# A nanobody against CcmA, swap by swap

The surface this nanobody covered on the cell shape determination protein CcmA from Silvanigrellales was a hydrophobic patch rimmed by acidic side chains, together with a stretch of the C-terminal tail.

Target sequence: MPFSLLGSQTFFQGKVILKGEARLAGHIEGTIISEDVLIIEESALIKGEIHGIVVEVSGVFEGNLHAAELLRLTPTARVEGDIAAYKLVVEEGAKLLGKLSSLDPPRHLKDDITLTVVS

Starting nanobody: QWQLVESGGGLVQAGGSLRLSCTASGFDIEDYIWGWYRQTAGNEREWVAFIGRRGSTIYADSVKGRFTISRDNAKNTVYLQMNSLKPEDTAVYYCAARDVYGLLARDGRRYWGQGTPVTVSS

Predicted structure:
Amino acid sequence: MPFSLLGSQTFFQGKVILKGEARLAGHIEGTIISEDVLIIEESALIKGEIHGIVVEVSGVFEGNLHAAELLRLTPTARVEGDIAAYKLVVEEGAKLLGKLSSLDPPRHLKDDITLTVVS
Amino acid sequence: QWQLVESGGGLVQAGGSLRLSCTASGFDIEDYIWGWYRQTAGNEREWVAFIGRRGSTIYADSVKGRFTISRDNAKNTVYLQMNSLKPEDTAVYYCAARDVYGLLARDGRRYWGQGTPVTVSS
Repeated sequence: MPFSLLGSQTFFQGKVILKGEARLAGHIEGTIISEDVLIIEESALIKGEIHGIVVEVSGVFEGNLHAAELLRLTPTARVEGDIAAYKLVVEEGAKLLGKLSSLDPPRHLKDDITLTVVS
Repeated sequence: QWQLVESGGGLVQAGGSLRLSCTASGFDIEDYIWGWYRQTAGNEREWVAFIGRRGSTIYADSVKGRFTISRDNAKNTVYLQMNSLKPEDTAVYYCAARDVYGLLARDGRRYWGQGTPVTVSS
């Protein structure tokens, strides 16, 4: 069952593109682009930018975070900076300091499609 | 040609269980991120659970420990197993698929099923 893991004793500086699900536990400075589910573990320290779809944060993040579908902050999350999410869930105990905006396109945009039964 | 068909909803007593199914035709479910959402009258749809392309799952706090999202690639079906149901779980449940590659190119779409109603009586 493949997934990407960056362990707690790792430091990385640069741009990371994650095509599958990933768990990040180390220290990253730079830009993270996630194309799947991204989990920021309790031991993680991330500085810079995160661009993801479904993001769960349990560790420390400083910078800009964009979650196209969902950002969940668990009780241990410590987030500082600018956050944009379509749906934000903040669990009791999480700390968020900074600007929050809704990543919510106008109702007439075609980012949602209902499939119908074809008879 | 492409269809998402939800099923498995119905009326159930509090404490009971239901298994919702979302069967896709015309495309392979393993290429998408899948979610279940629910909606009560007068409210916007509420996220319930996600499953990534490689099987990672995330749940809304209100259902964690009671609901399980899963998939069966051979049947091209995504499931939501709902246990220990409560009256507040009453809603129309929707499955949705999201093409992650289109999102990076700003063309990503969410594809919705028609919804399946769930009623949990006390």

Every structure and outcome here was computed, not measured at the bench. Numbering is sequential along each chain and follows no antibody scheme.

At the start, the binder's CDR2 loop lay across the patch and its rim, while CDR3 and the adjoining framework paired with the tail's backbone. Each step was compared with the incumbent, the best design up to that point.

## Step 1: Ile33→Lys and Val100→Asn

With Ile33→Lys and Val100→Asn in place, the incumbent was predicted to remain the better binder. Binder Ile33 in CDR1 and Val100 in CDR3 had both rested against target Ile53, and the variant could not be placed reliably. Polar groups probably suited that greasy spot poorly, though neither swap was tested alone.

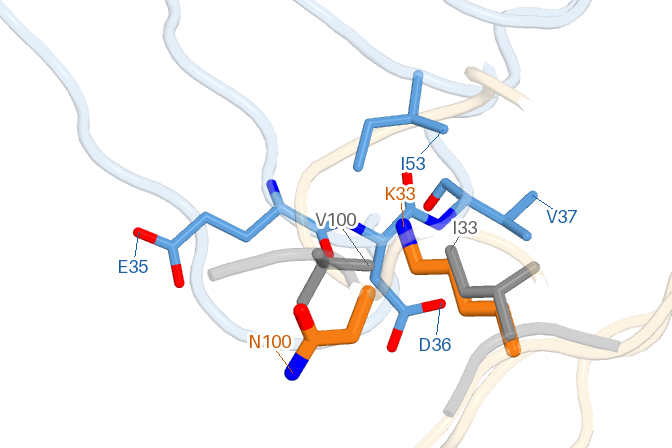
Ile33→Lys and Val100→Asn on the earlier pose, with old side chains gray, new ones orange, and target Glu35, Asp36, Val37 and Ile53 blue. The close-ups each come from a single predicted structure, whose polar contacts are dashed; a bond that most other predictions lack is treated as absent in the text.

## Step 2: Tyr59→Phe and Leu103→Gly

Modelled together, Tyr59→Phe and Leu103→Gly appeared to leave binding unaffected and were not kept. In CDR2, a backbone hydrogen bond to target Arg72 gave way to a faint touch. In CDR3, glycine lost leucine's contact with target Ile53, and some packing on target Leu115 and Glu35 went too. These contacts seemed dispensable here.

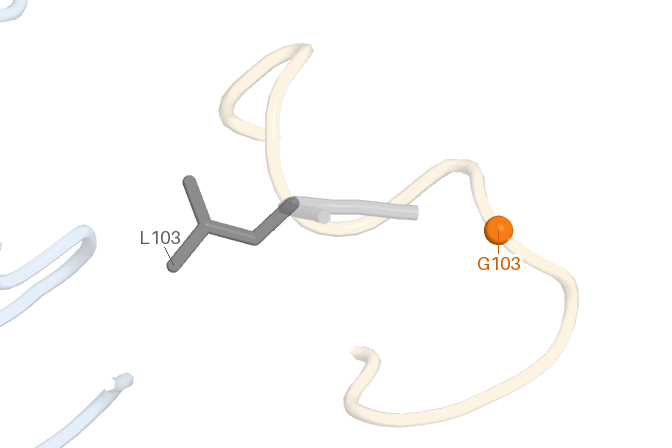
Leu103→Gly, with the old binder laid onto the new pose and no target residue near enough to draw.

## Step 3: Phe50→Ile

After Phe50→Ile, the binder was expected to bind less readily. This CDR2 ring had covered target Val54, Glu69 and Leu70, and no dependable pose emerged without it. Isoleucine is hydrophobic too, so the ring's shape probably mattered.

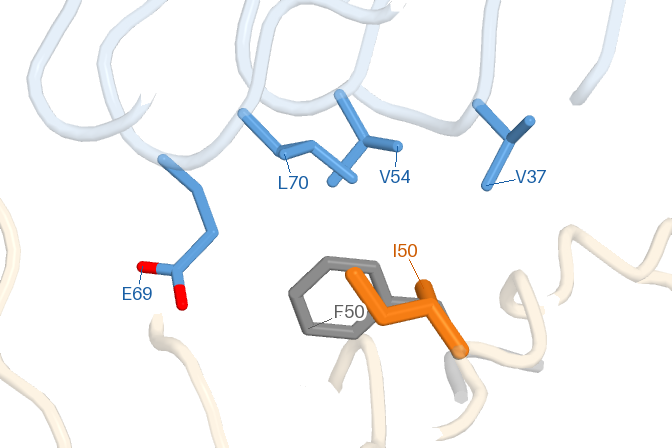
Phe50→Ile beside target Val37, Val54, Glu69 and Leu70.

## Step 4: Leu103→Phe

Leu103→Phe retained the incumbent's predicted affinity and was not adopted. The ring left target Ile53 and only grazed Glu35, while binder Arg53 gained hydrogen bonds and binder Ile58 reached target Val54. Gains and losses may have cancelled.

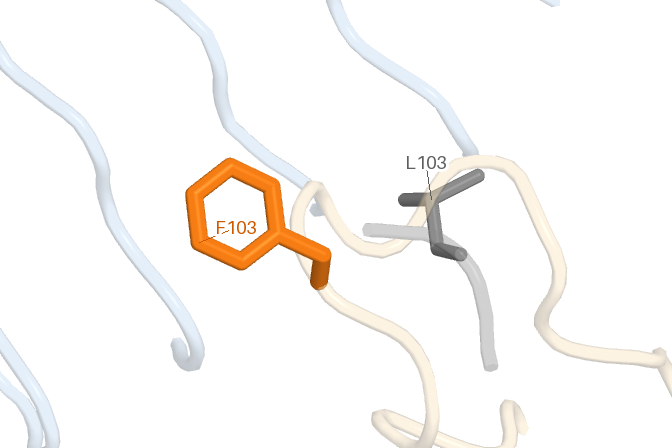
Leu103→Phe, with the old binder overlaid on the new pose and no target residue within drawing range.

## Step 5: Phe50→Trp and Arg53→Tyr

Against Phe50→Trp and Arg53→Tyr, the incumbent stayed the better binder in the prediction. Arg53 in CDR2 had formed a salt bridge with target Asp36 and a hydrogen bond to the backbone of target Lys19. The variant's placement was uncertain, and either the lost charge or tryptophan's bulk over the patch could have been responsible.

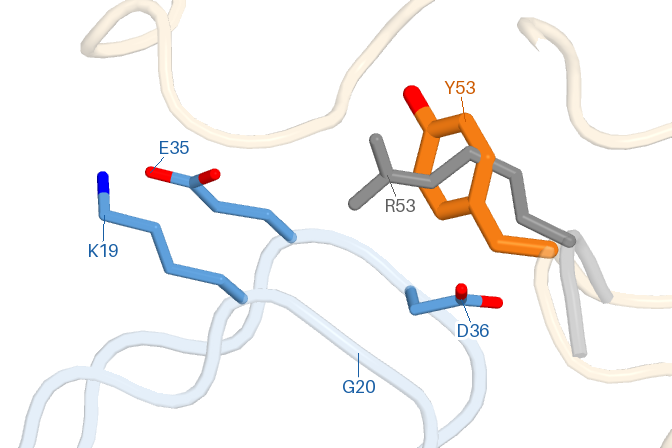
Arg53→Tyr on the earlier pose, with target Lys19, Gly20, Glu35 and Asp36.

## Step 6: Gly52→Ser

The swap modelled here, Gly52→Ser, appeared to impair binding. This CDR2 glycine had just brushed target Asp36 and Val37, and serine yielded no trustworthy pose. The loop may have lacked room for a side chain or needed glycine's backbone freedom.

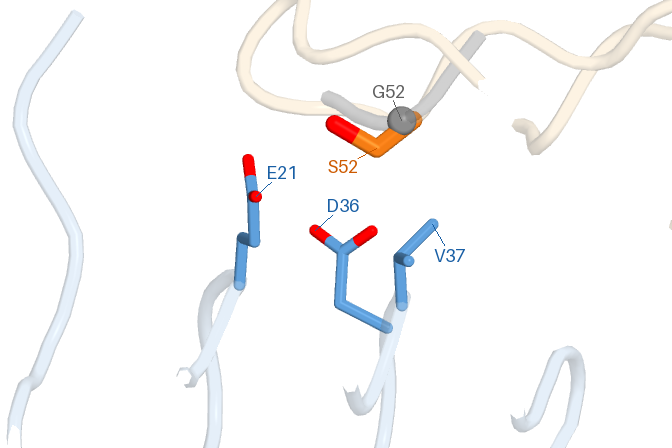
Gly52→Ser near target Glu21, Asp36 and Val37.

## Step 7: Arg53→Asp

Carrying Arg53→Asp, the binder was predicted to engage the target less readily. No clear pose was found, but the swap put a negative charge where arginine had paired with target Asp36. Together with step 5, this suggested that the acidic rim favored a positive partner.

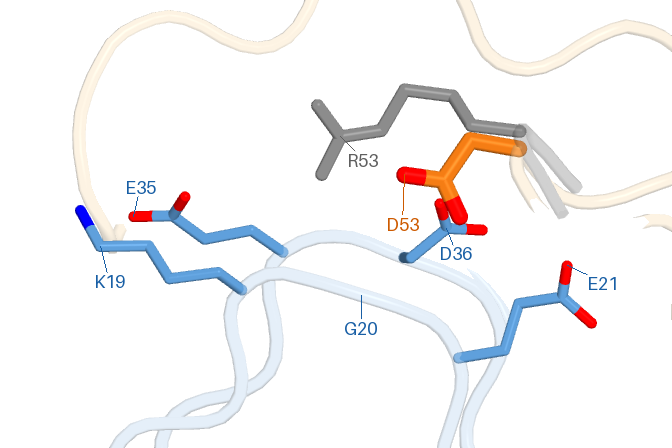
Arg53→Asp with target Lys19, Gly20, Glu21, Glu35 and Asp36.

## Step 8: Tyr101→Phe

Computed affinity for Tyr101→Phe fell below the incumbent's. The CDR3 tyrosine had made no consistent target contact, yet removing its hydroxyl left the complex poorly defined. The contacts did not explain this result.

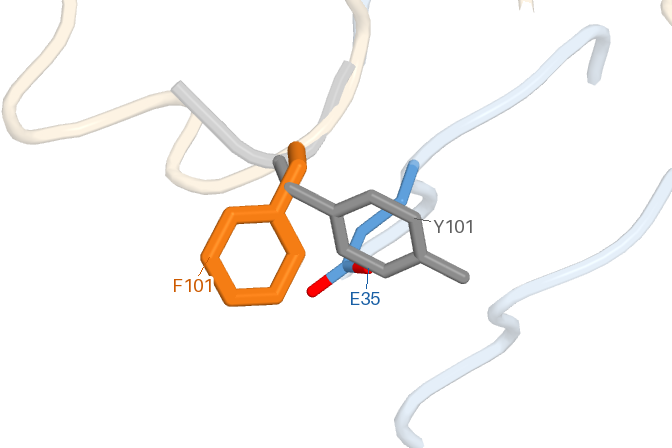
Tyr101→Phe near target Glu35.

## Step 9: Arg54→His and Ile58→Glu

With Arg54→His and Ile58→Glu, the predicted advantage in binding stayed with the incumbent. In CDR2, Arg54 had leaned on target Glu21 and Ile58 on target Val37. The variant had no convincing pose. A carboxylate on the hydrophobic patch was a plausible cause, but the swaps were not separated.

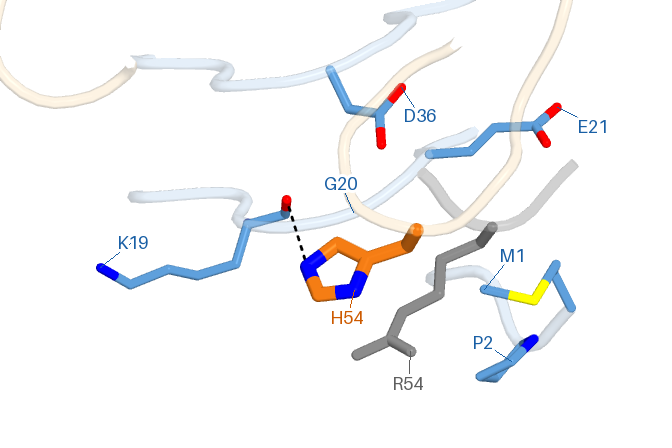
Arg54→His with target Met1, Pro2, Lys19, Gly20, Glu21 and Asp36.

## Step 10: Phe50→Pro

When modelled, Phe50→Pro appeared to weaken binding. It removed the ring that had spanned target Val54, Glu69 and Leu70, and the binder's position became uncertain. As with isoleucine, lost coverage was a likely cost, and proline may also have distorted the backbone.

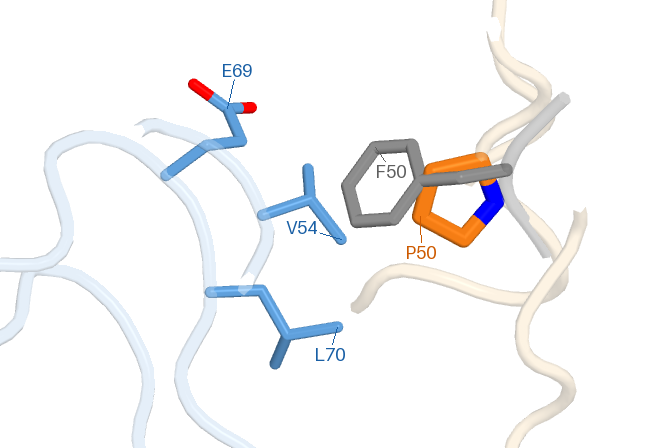
Phe50→Pro on the earlier pose, with target Val54, Glu69 and Leu70.

## Step 11: Ser56→Pro

Ser56→Pro gave a design expected to bind less readily. This CDR2 serine had touched target Val37 and hydrogen-bonded to target Glu21 through both backbone and side chain. Proline has neither an amide hydrogen nor a hydroxyl, which may explain why no reliable pose appeared.

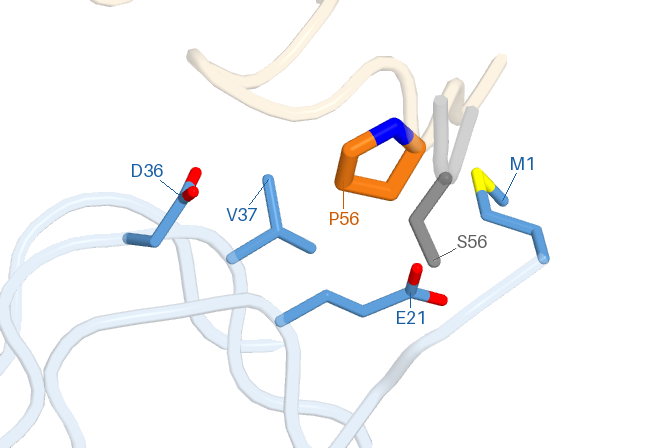
Ser56→Pro beside target Met1, Glu21, Asp36 and Val37.

## Step 12: Leu103→Arg

Predicted affinity was about unchanged by Leu103→Arg, so the incumbent stood. Arginine gave up target Ile53 and found no lasting partner, while binder Arg53 and Ile58 gained the same contacts as in step 4. Leucine again seemed to contribute little.

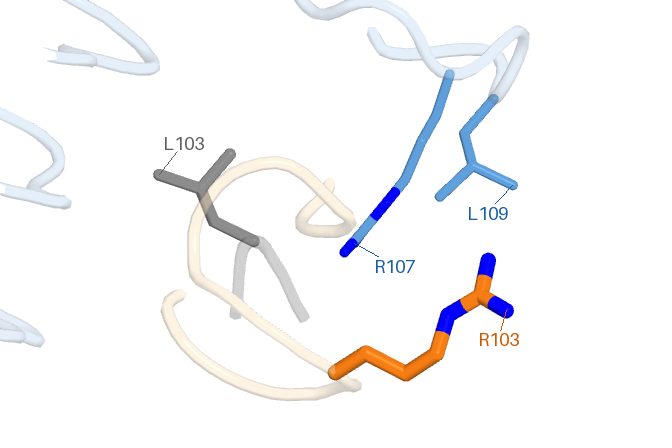
Leu103→Arg, with the old binder laid onto the new pose, near target Arg107 and Leu109.

## Step 13: Arg98→Asn

Set against Arg98→Asn, the incumbent was predicted to bind better. Arg98 in CDR3 had made a salt bridge with target Glu69, and the variant could not be positioned with confidence. Short, neutral asparagine presumably could not replace that pairing.

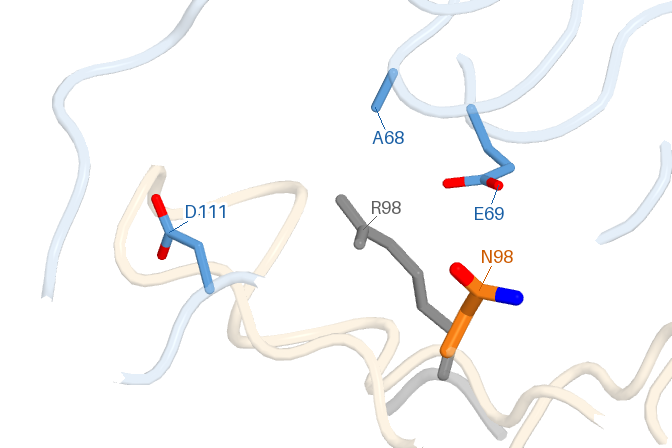
Arg98→Asn with target Ala68, Glu69 and Asp111.

## Step 14: Ser56→Thr

In the model, Ser56→Thr appeared to enhance binding, and it became the incumbent. Threonine kept both hydrogen bonds to target Glu21 and the contact with Val37, and also reached target Ile39. Its extra methyl probably added hydrophobic packing while the hydroxyl went on doing its job.

Nearby, binder Ile58 settled against target Val54 and Glu56, and the backbone of binder Arg53 bonded to target Glu21. Binder Arg109 lost its packing against target Ile113.

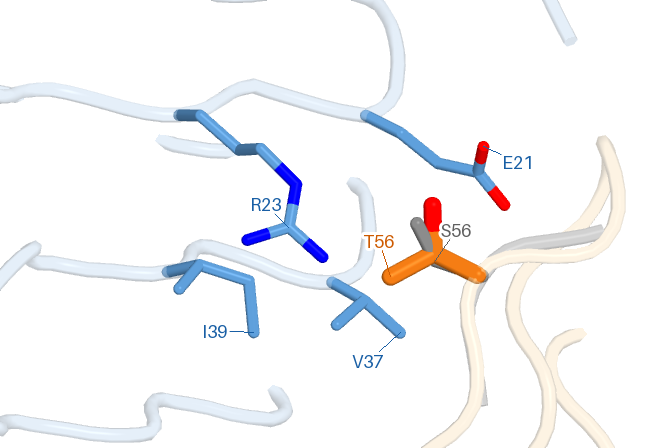
Ser56→Thr with target Glu21, Arg23, Val37 and Ile39.

## Step 15: Arg54→Phe and Leu103→Pro

With Arg54→Phe and Leu103→Pro added, the binder was predicted to bind more readily, and both were carried forward. Phe54 preserved arginine's packing and backbone hydrogen bond with target Glu21 and added target Pro2, a natural partner for an aromatic ring.

Leu103, which by then lay against target Glu35, Gly52 and Ile53, gave way to a proline resting on target Ile33. Proline may have steadied CDR3, but the gain could not be assigned to either swap.

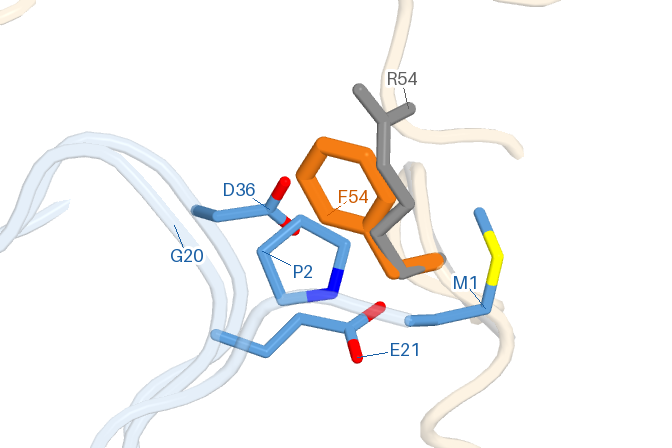
Arg54→Phe with target Met1, Pro2, Gly20, Glu21 and Asp36.

## Step 16: Gly102→Asn

Gly102→Asn improved computed affinity over the incumbent and was kept. Glycine had skimmed target Glu35, and asparagine made only light contact with it and target Ile33.

More changed around it. Binder Tyr101 took over target Ile53 from binder Val100, binder Pro103 reached target His51, and binder Phe27 met target Leu115, although binder Arg53 lost a hydrogen bond to the backbone of target Glu35. The benefit therefore seemed indirect, perhaps arising from a reshaped CDR3.

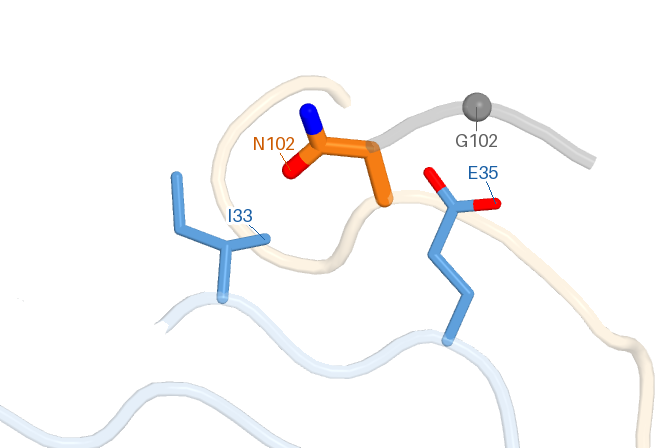
Gly102→Asn near target Ile33 and Glu35.

## Step 17: Ile58→Tyr and Val100→Tyr

Compared with Ile58→Tyr and Val100→Tyr, the incumbent was predicted to be by far the better binder. Ile58 had sat against target Val54 and Glu56, and Val100 against target Glu35. No credible pose remained, possibly because one or both rings were too large for sites occupied by compact, branched side chains.

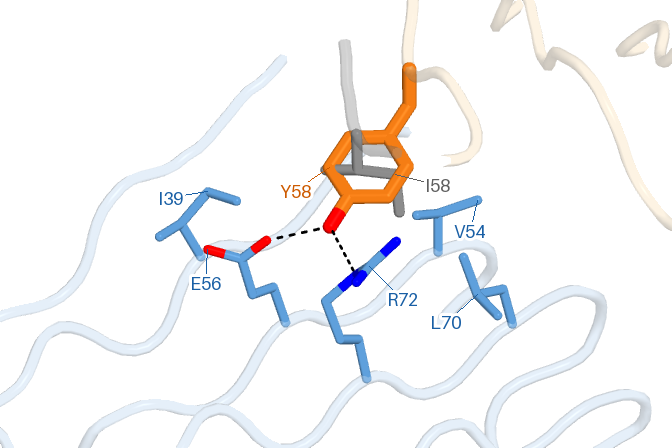
Ile58→Tyr with target Ile39, Val54, Glu56, Leu70 and Arg72.

## Step 18: Pro103→Tyr

As modelled, Pro103→Tyr appeared to impair binding severely and was dropped. Proline had contacted target Ile33, His51 and Gly52, whereas tyrosine lay on target Ile33, Glu35 and Ile53. Binder Tyr101 also ceded target Ile53 to binder Val100, reversing a shift from step 16. Since phenylalanine had been tolerated here earlier, the loss of a proline-supported loop shape seemed a likelier cause than bulk alone.

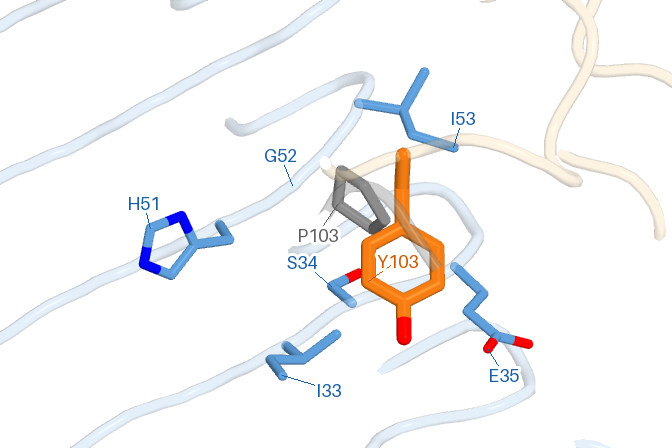
Pro103→Tyr with target Ile33, Ser34, Glu35, His51, Gly52 and Ile53.

## The resulting design

The best design combined Arg54→Phe, Ser56→Thr, Gly102→Asn and Leu103→Pro. It was predicted to bind far better than the start, with moderate confidence in the modelled interface.

Final sequence: QWQLVESGGGLVQAGGSLRLSCTASGFDIEDYIWGWYRQTAGNEREWVAFIGRFGTTIYADSVKGRFTISRDNAKNTVYLQMNSLKPEDTAVYYCAARDVYNPLARDGRRYWGQGTPVTVSS

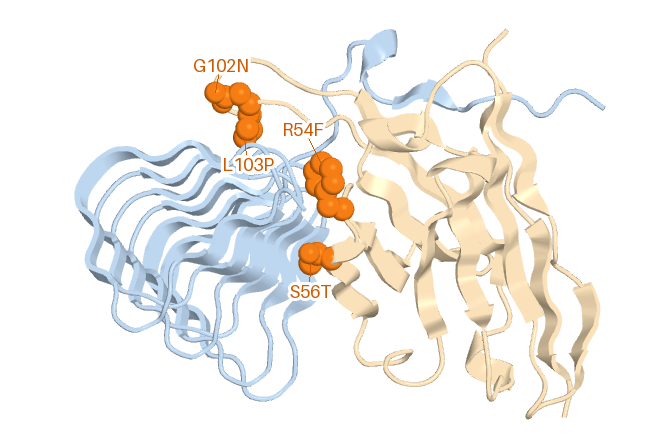
The whole final complex, with the target pale blue, the binder pale orange and the changed side chains as orange spheres.

## What this target wants from a binder

In CDR2, the predictions favored phenylalanine at position 50 over the hydrophobic patch, glycine at 52, and arginine at 53 opposite target Asp36. Threonine at 56 served both target Glu21 and the hydrophobic residues beside it. Paired swaps gave less direct support to an aromatic ring at 54 and to compact hydrophobic side chains at binder positions 33, 58 and 100.

In CDR3, they favored arginine at 98 facing target Glu69, along with Tyr101, Asn102 and Pro103, apparently as a unit of loop shape. Binder Trp47 on the patch, and binder Arg110, Tyr111 and Trp112 along the target's tail, also carried the modelled interface but were never varied.

The predictions argued against removing the positive charge at binder positions 53 or 98, placing proline at 50 or 56, or exchanging Pro103 for tyrosine. Combinations that put polar or bulky groups at the compact hydrophobic sites also fared poorly. They favored keeping the charge pairs with the acidic rim and extending the packing around them.